# Fitting a nanobody to a DUF3768 protein

An arginine stands at one end of this binding site, on a helix that also presents leucines and a histidine. Beside the helix lie a loop and a short strand. The target is a DUF3768 domain-containing protein from Hyphomicrobiales, and the binder is a 125-residue nanobody.

Target sequence: MSNDPAIVAKIRELNDQLRTTATGGKIVIVGALSGQPLSEHAAALSHVRRFDKFDEGNDPYGEHDFGAFEIDGQRYHWKIDYFALDEMSGSEHPEDPNVTVRVLSIYYAEDQ

Starting nanobody: DVQLVESGGGLVQPGGSLRLSCAASGRTFSTSVMGWFRQAPGKAREFVVAIFTEEMIFDAVSLEGRFTISRDNAKNTVYLQINSLRPEDTAVYYCASEEISGGSLVLNFDELAYWGQGTLVTVSS

Backbone model:
């Protein structure tokens, strides 16, 4: 986590790019959700792509790295994790895509 | 194997429109992500837009909604409608695809498996 506003803004830019375009990283569906029909995967992805409910309560650092949404009473989460290139440890420079593997995961909230 | 053939490129004046087509071979078209990319001279190839279902379309925000993708599964064809063309839209446009099958869903539009040869769009000044 960085206090530098320019670094935070770059992280947010990269996270928003991944969430809305599926470029600059990977989007994966995990947990029990992964075993559901493709139509449910598409609905969840559509909500993640359009997600805009960031505020100080759920996004206090401004990175746009987590969100929660609901479809027909089912609660979902998405989150972005920053791995080093070996994918065995966290990235020390999440703002630098050359040394970071960025992964957005989508899952049922109760699978957390 | 999958083959992709783009068509519809050409010379157009600023403000004009073009519709590009990408004909796909292979029996998994309806379960594939289809995308469009472009590469201007001397520049890196950039993402334009992709479609998996009508509910799941991804577009580059910087293109201001001027690029619209659609697919026709009966014809195994994906289309790119380009409106309000500008000189900076001059590029070779590539169609690309990846089959979404088995296991957990993983999307990464940077690394699609199949690419066409491209079609040139030139916007004159």
């Amino acid at each position: 986590m960085s206090n530098d506003p320019a670094i935070v803004a770059k992280i947010r830019e990269l996270n928003d790019q991944l969430r809305t375009t599926a470029t600059g990283g990977k989007i994966v569906i995990v947990g029990a959700l992964s075993g559901q029909p493709l139509s449910e995967h598409a609905a969840a992805l559509s909500h993640v792509r359009r997600f805009d409910k960031f505020d100080e309560g759920n996004d206090p650092y401004g990175e746009h790295d987590f969100g929660a949404f609901e479809i027909d009473g089912q609660r979902y989460h998405w989150k972005i994790d920053y791995f080093a290139l070996d994918e065995m440890s966290g990235s020390e420079h999440p703002e630098d895509p050359n040394v970071t593997v960025r992964v957005l995961s989508i899952y049922y909230a109760e699978d957390q | 194997d999958v083959q992709l053939v783009e068509s519809g490129g050409g010379l157009v004046q600023p403000g004009g429109s073009l519709r590009l087509s990408c004909a796909a071979s292979g029996r998994t078209f309806s379960t594939s992500v289809m995308g469009w990319f472009r590469q201007a001279p001397g520049k890196a190839r950039e993402f334009v837009v992709a479609i998996f279902t009508e509910e799941m379309i991804f577009d580059a925000v910087s293109l201001e909604g001027r690029f619209t993708i659609s697919r026709d599964n009966a014809k195994n064809t994906v289309y790119l409608q380009i409106n309000s063309l500008r000189p900076e839209d001059t590029a070779v446009y590539y169609c690309a695809s990846e089959e979404i099958s088995g296991g957990s869903l993983v999307l990464n539009f940077d690394e699609l498996a199949y690419w066409g040869q491209g079609t040139l769009v030139t916007v004159s000044s």

Every structure and binding effect here comes from computation, with nothing measured. Numbering runs sequentially along each chain, without an antibody scheme. Mutations are always in the binder, and each variant is built on and compared with the running best.

## 1. D110E

Q: Does D110E weaken or strengthen the binder's grip?

A: It is predicted to weaken it. In CDR3, Asp110 packs against target Thr23 and hydrogen-bonds to the Gly24 backbone. The longer glutamate does both too, so the contacts leave the loss unexplained.

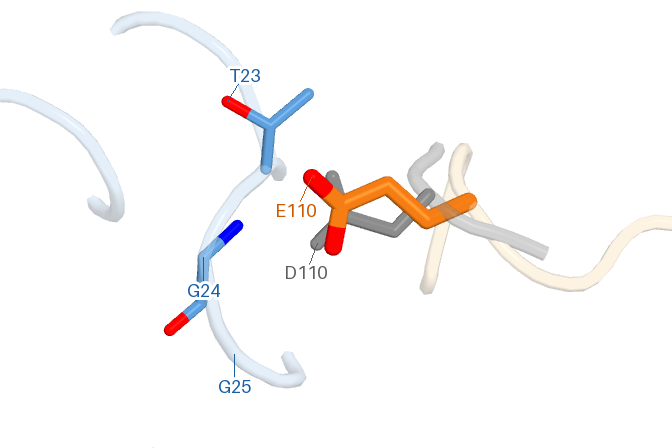
D110E near target Thr23 and Gly24, with the old side chain gray, the new one orange and target residues blue. These views use one predicted model apiece and draw its polar contacts as dashes; the discussion ignores those that don't recur across predictions.

## 2. F58W/V106T

Q: Would F58W/V106T hurt how the binder sticks?

A: No, it should help, and it becomes the running best. In CDR2, Phe58 touches target Thr21, Ala22 and Arg49, while Trp58 keeps only Thr21. In CDR3, Thr106 rests on target Val28 as valine did. These contacts don't explain the gain, and neither mutation can claim it alone.

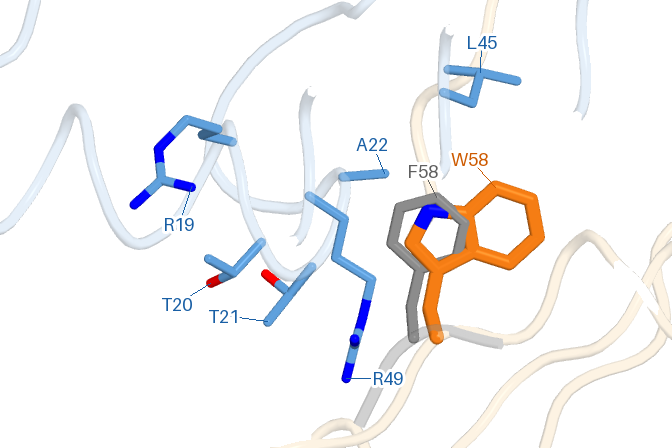
F58W with target Thr21, Ala22 and Arg49.

## 3. G103L

Q: Does binding get worse or better with G103L?

A: Worse, by prediction. Gly103 in CDR3 grazes target Ser34 and His41, and leucine only brushes Ser34. It may cost the loop glycine's flexibility without finding a surface to pack against.

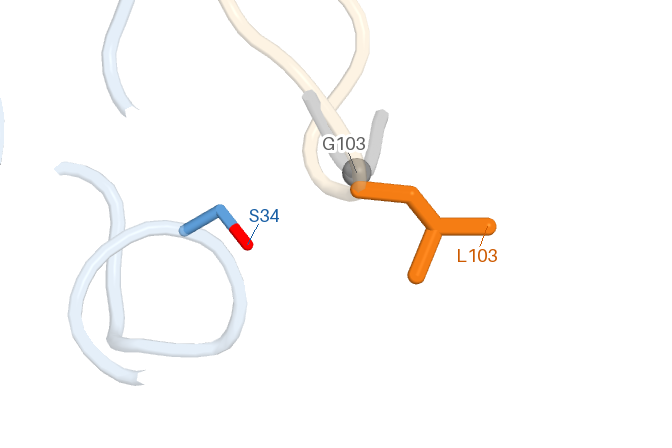
G103L beside target Ser34.

## 4. F52L/W58F

Q: Could F52L/W58F cost the binder some grip?

A: No, the modelled grip stays about the same. In CDR2, Phe52 packs against target Leu38, whereas the smaller leucine just skims Leu38 and Leu45. Phe58 adds target Ala22 to its Thr21 contact, and binder Leu105 gains target His41. These shifts may cancel, and the running best stands.

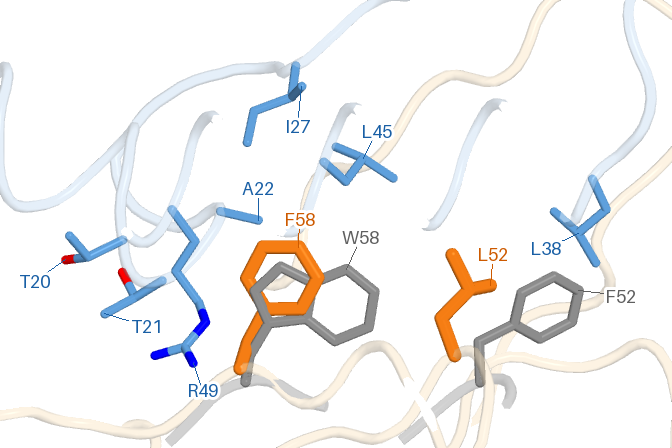
F52L/W58F with target Thr21, Ala22, Leu38 and Leu45.

## 5. F109Y

Q: Is F109Y likely to gain or lose affinity?

A: It is predicted to lose a great deal. Phe109 in CDR3 packs against target Ala22 and shares a backbone hydrogen bond with it. With tyrosine, no reliable complex emerges. The only addition is a hydroxyl, which suggests a snug spot unsuited to a polar tip.

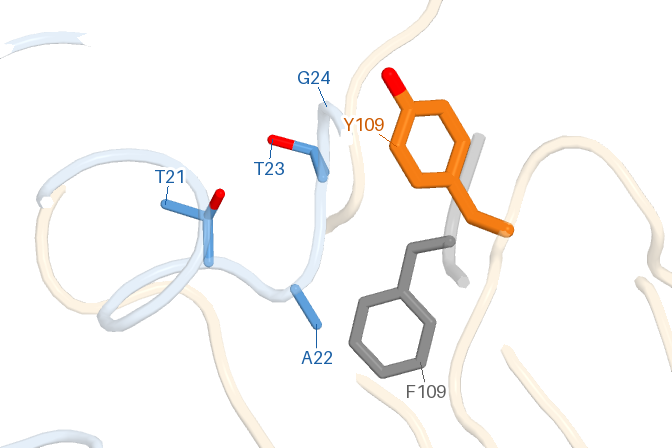
F109Y near target Thr21, Ala22 and Thr23.

## 6. I57V/L107P

Q: Is I57V/L107P enhancing, neutral or detrimental?

A: Strongly detrimental in the prediction, with no trustworthy binding arrangement. Ile57 in CDR2 only grazes target Arg49, but Leu107 in CDR3 packs against Leu45 and pairs with the Ile27 backbone. Proline lacks a backbone NH and suits strand pairing poorly, making it the likelier, though unproven, cause.

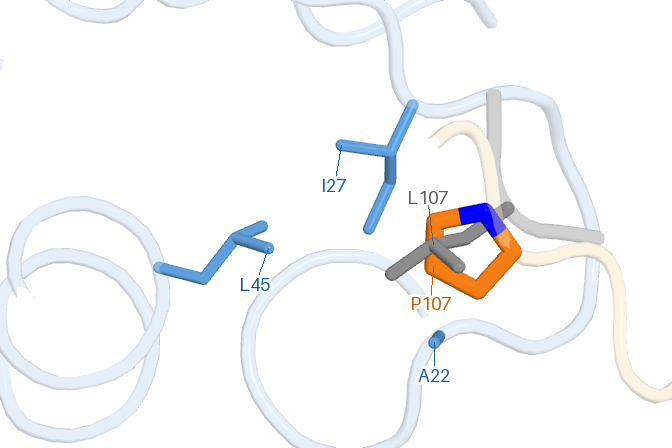
L107P with target Ala22, Ile27 and Leu45.

## 7. T53F/F109S

Q: Does T53F/F109S weaken or strengthen the grip?

A: It sharply weakens the predicted grip and leaves the docking uncertain. Phenylalanine adds bulk in CDR2, where Thr53 lightly touches target Ala42, and serine removes the ring lying against target Ala22. Either could matter, though the result fits a preference for Phe109.

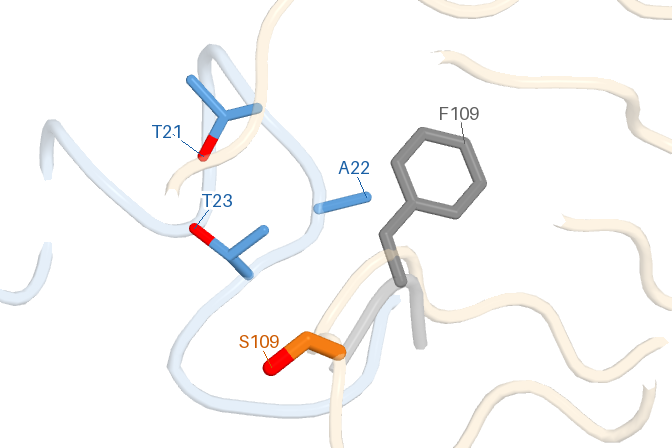
F109S, laid onto the earlier design's pose, near target Thr21, Ala22 and Thr23.

## 8. I100L/L105Y

Q: Would I100L/L105Y hurt binding?

A: No, it is expected to help, and both CDR3 mutations join the running best. Ile100 has no steady contact, while Leu100 just reaches target Leu38. Tyr105 gives up leucine's backbone bond to target Ile29 but still packs there, and it also packs against and hydrogen-bonds to His41. A ring with a hydroxyl plausibly suits histidine, though the pair shares the credit.

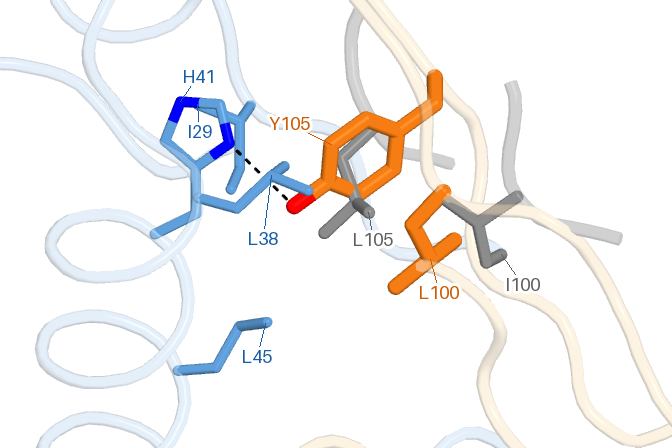
I100L/L105Y with target Ile29, Leu38 and His41.

## 9. T31G

Q: Does binding get worse or better with T31G?

A: Worse, the prediction says. Thr31 in CDR1 packs against target Leu38, which glycine hardly reaches. Removing the side chain probably uncovers part of that greasy surface.

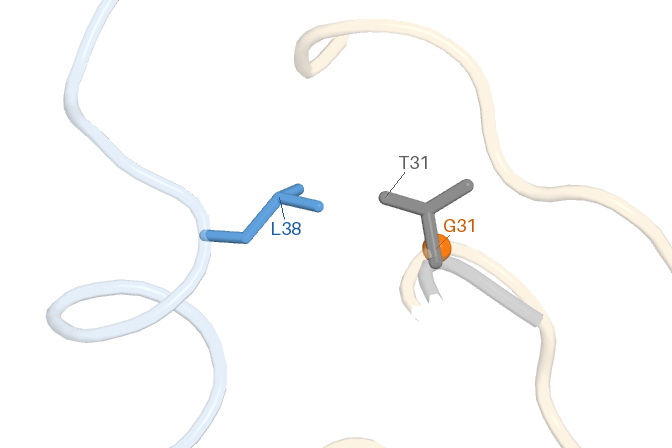
T31G beside target Leu38.

## 10. Y105R

Q: Could Y105R cost the binder some grip?

A: Yes, the computed grip loosens. Arginine restores the backbone bond to target Ile29 but loses tyrosine's packing on Ile29 and His41, along with the His41 hydrogen bond. Binder Phe52 gains target Leu45, apparently too little to compensate.

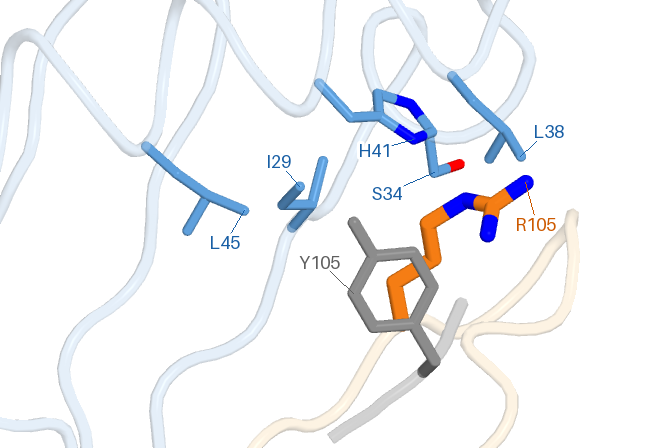
Y105R with target Ile29 and His41.

## 11. Y105S/L107W

Q: Is Y105S/L107W likely to gain or lose affinity?

A: Neither; predicted affinity roughly holds, and the running best stays. Ser105 trades tyrosine's contacts for the backbone bond to target Ile29. Trp107 keeps the Ile27 backbone bond and Leu45 contact but stops packing on Ala22 and Ile27.

Binder Thr31, Phe52 and Met56 each lose some contact with the helix. Meanwhile, binder Ser104 now hydrogen-bonds to target His41 and Asn108 meets Lys26, which may offset the losses.

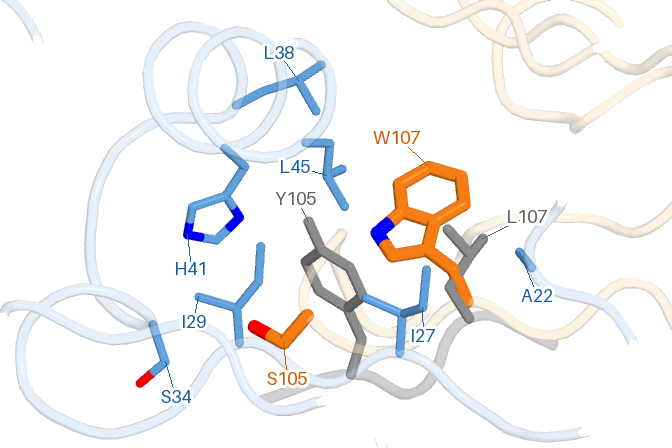
Y105S/L107W with target Ile27, Ile29, His41 and Leu45.

## 12. D110E

Q: On the current running best, is D110E enhancing, neutral or detrimental?

A: Detrimental again, as modelled. The contacts with target Thr23 and Gly24 persist as before. Perhaps the shorter aspartate makes them with less flexibility to give up.

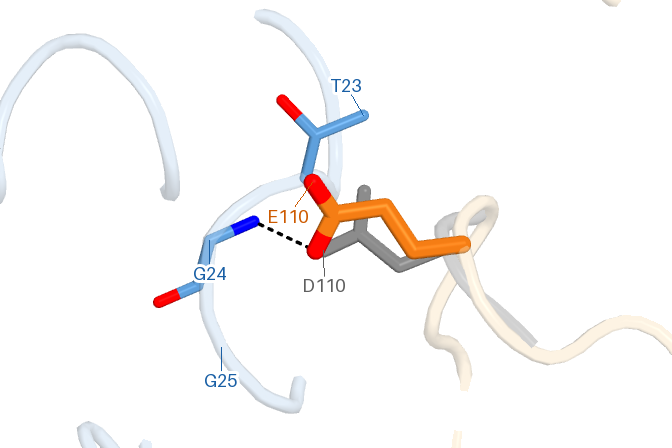
D110E with target Thr23, Gly24 and Gly25.

## 13. D59K/L107W

Q: Does D59K/L107W weaken or strengthen the grip?

A: It is predicted to weaken it greatly, and no dependable complex forms. Asp59 in CDR2 makes a salt bridge with target Arg49, so lysine would set like charges together. That is the natural suspect, since Trp107 was tolerated earlier. However, it was then paired with a small Ser105, so crowding remains possible.

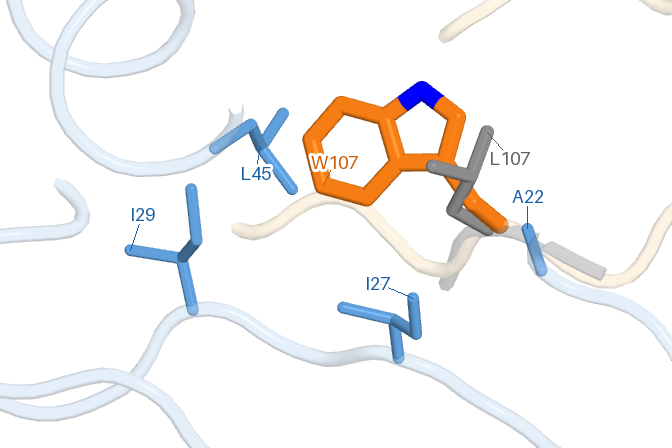
L107W with target Ala22, Ile27, Ile29 and Leu45.

## 14. F52M

Q: Would F52M hurt how the binder sticks?

A: No, it should help, and it becomes the running best. Methionine keeps phenylalanine's packing on target Leu38 and Ala42 and adds Leu45. Binder Tyr105 shifts its packing from target Ile29 to Leu38, and Trp58 loses a contact it had picked up with Arg49. A flexible nonpolar chain seems to follow the helix better than a rigid ring.

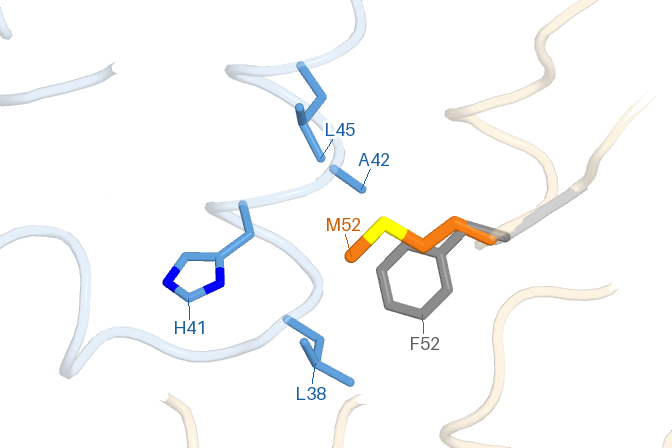
F52M with target Leu38, Ala42 and Leu45.

## 15. M56Y/G103T

Q: Does binding get worse or better with M56Y/G103T?

A: Far worse, by prediction. Met56 in CDR2 spans target Ala42, Leu45, Ser46 and Arg49, while tyrosine reaches only Ala42 and Ala43. Thr103 packs against target Gly35. Binder Trp58 regains Arg49, but Trp58 and Phe109 lose target Thr21, and framework Phe47 loses Thr23. Either mutation might be unseating the binder.

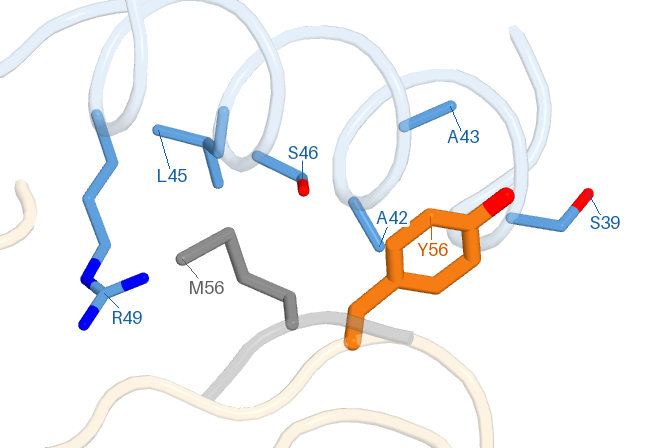
M56Y with target Ala42, Ala43, Leu45, Ser46 and Arg49.

## 16. M56Q/Y105T

Q: Could M56Q/Y105T cost the binder some grip?

A: Yes, the modelled grip loosens greatly. Gln56 keeps most of methionine's packing and hydrogen-bonds to target Ser46, but loses Arg49, which binder Trp58 picks up. Thr105 loses target Leu38, keeps its His41 contacts, and gains packing and a backbone bond with Ile29. Binder Thr106 loses target Lys26.

The contacts don't readily explain so large a drop. Burying a polar amide against the helix may cost more than its hydrogen bonds repay.

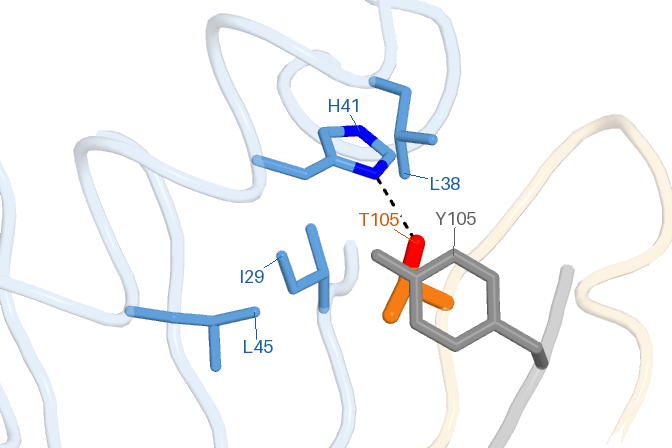
Y105T with target Ile29, Leu38, His41 and Leu45.

## What the target wants

The best design carries F52M/F58W/I100L/L105Y/V106T. It is predicted to bind far better than the start, with a confidently modelled interface.

Final nanobody: DVQLVESGGGLVQPGGSLRLSCAASGRTFSTSVMGWFRQAPGKAREFVVAIMTEEMIWDAVSLEGRFTISRDNAKNTVYLQINSLRPEDTAVYYCASEELSGGSYTLNFDELAYWGQGTLVTVSS

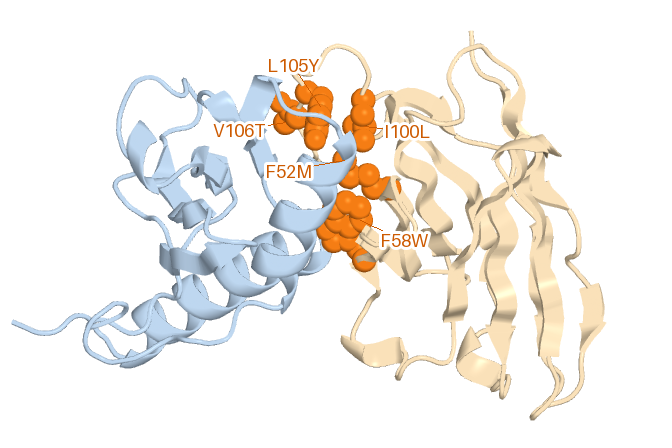
The final complex, with the target pale blue, the binder pale orange and side chains that differ from the start as orange spheres.

Along the target's helix, the predictions favor flexible nonpolar cover from binder Met52 and Met56, with Thr31 and Leu100 against Leu38. They favor Tyr105 at target His41, although Ser105 with Trp107 does about as well, and an acidic Asp59 facing Arg49.

Along the loop and strand, they favor backbone pairing from binder Leu107 to target Ile27 and from Phe109 to Ala22. Aromatic residues at binder positions 47 and 58 cover target Thr21, Thr106 rests on Lys26 and Val28, and the short Asp110 meets Gly24.

The single mutations to avoid are F109Y above all, then D110E, G103L, T31G and Y105R. Proline at 107, lysine at 59, and tyrosine or glutamine at 56 also look risky, though each appears only alongside another mutation.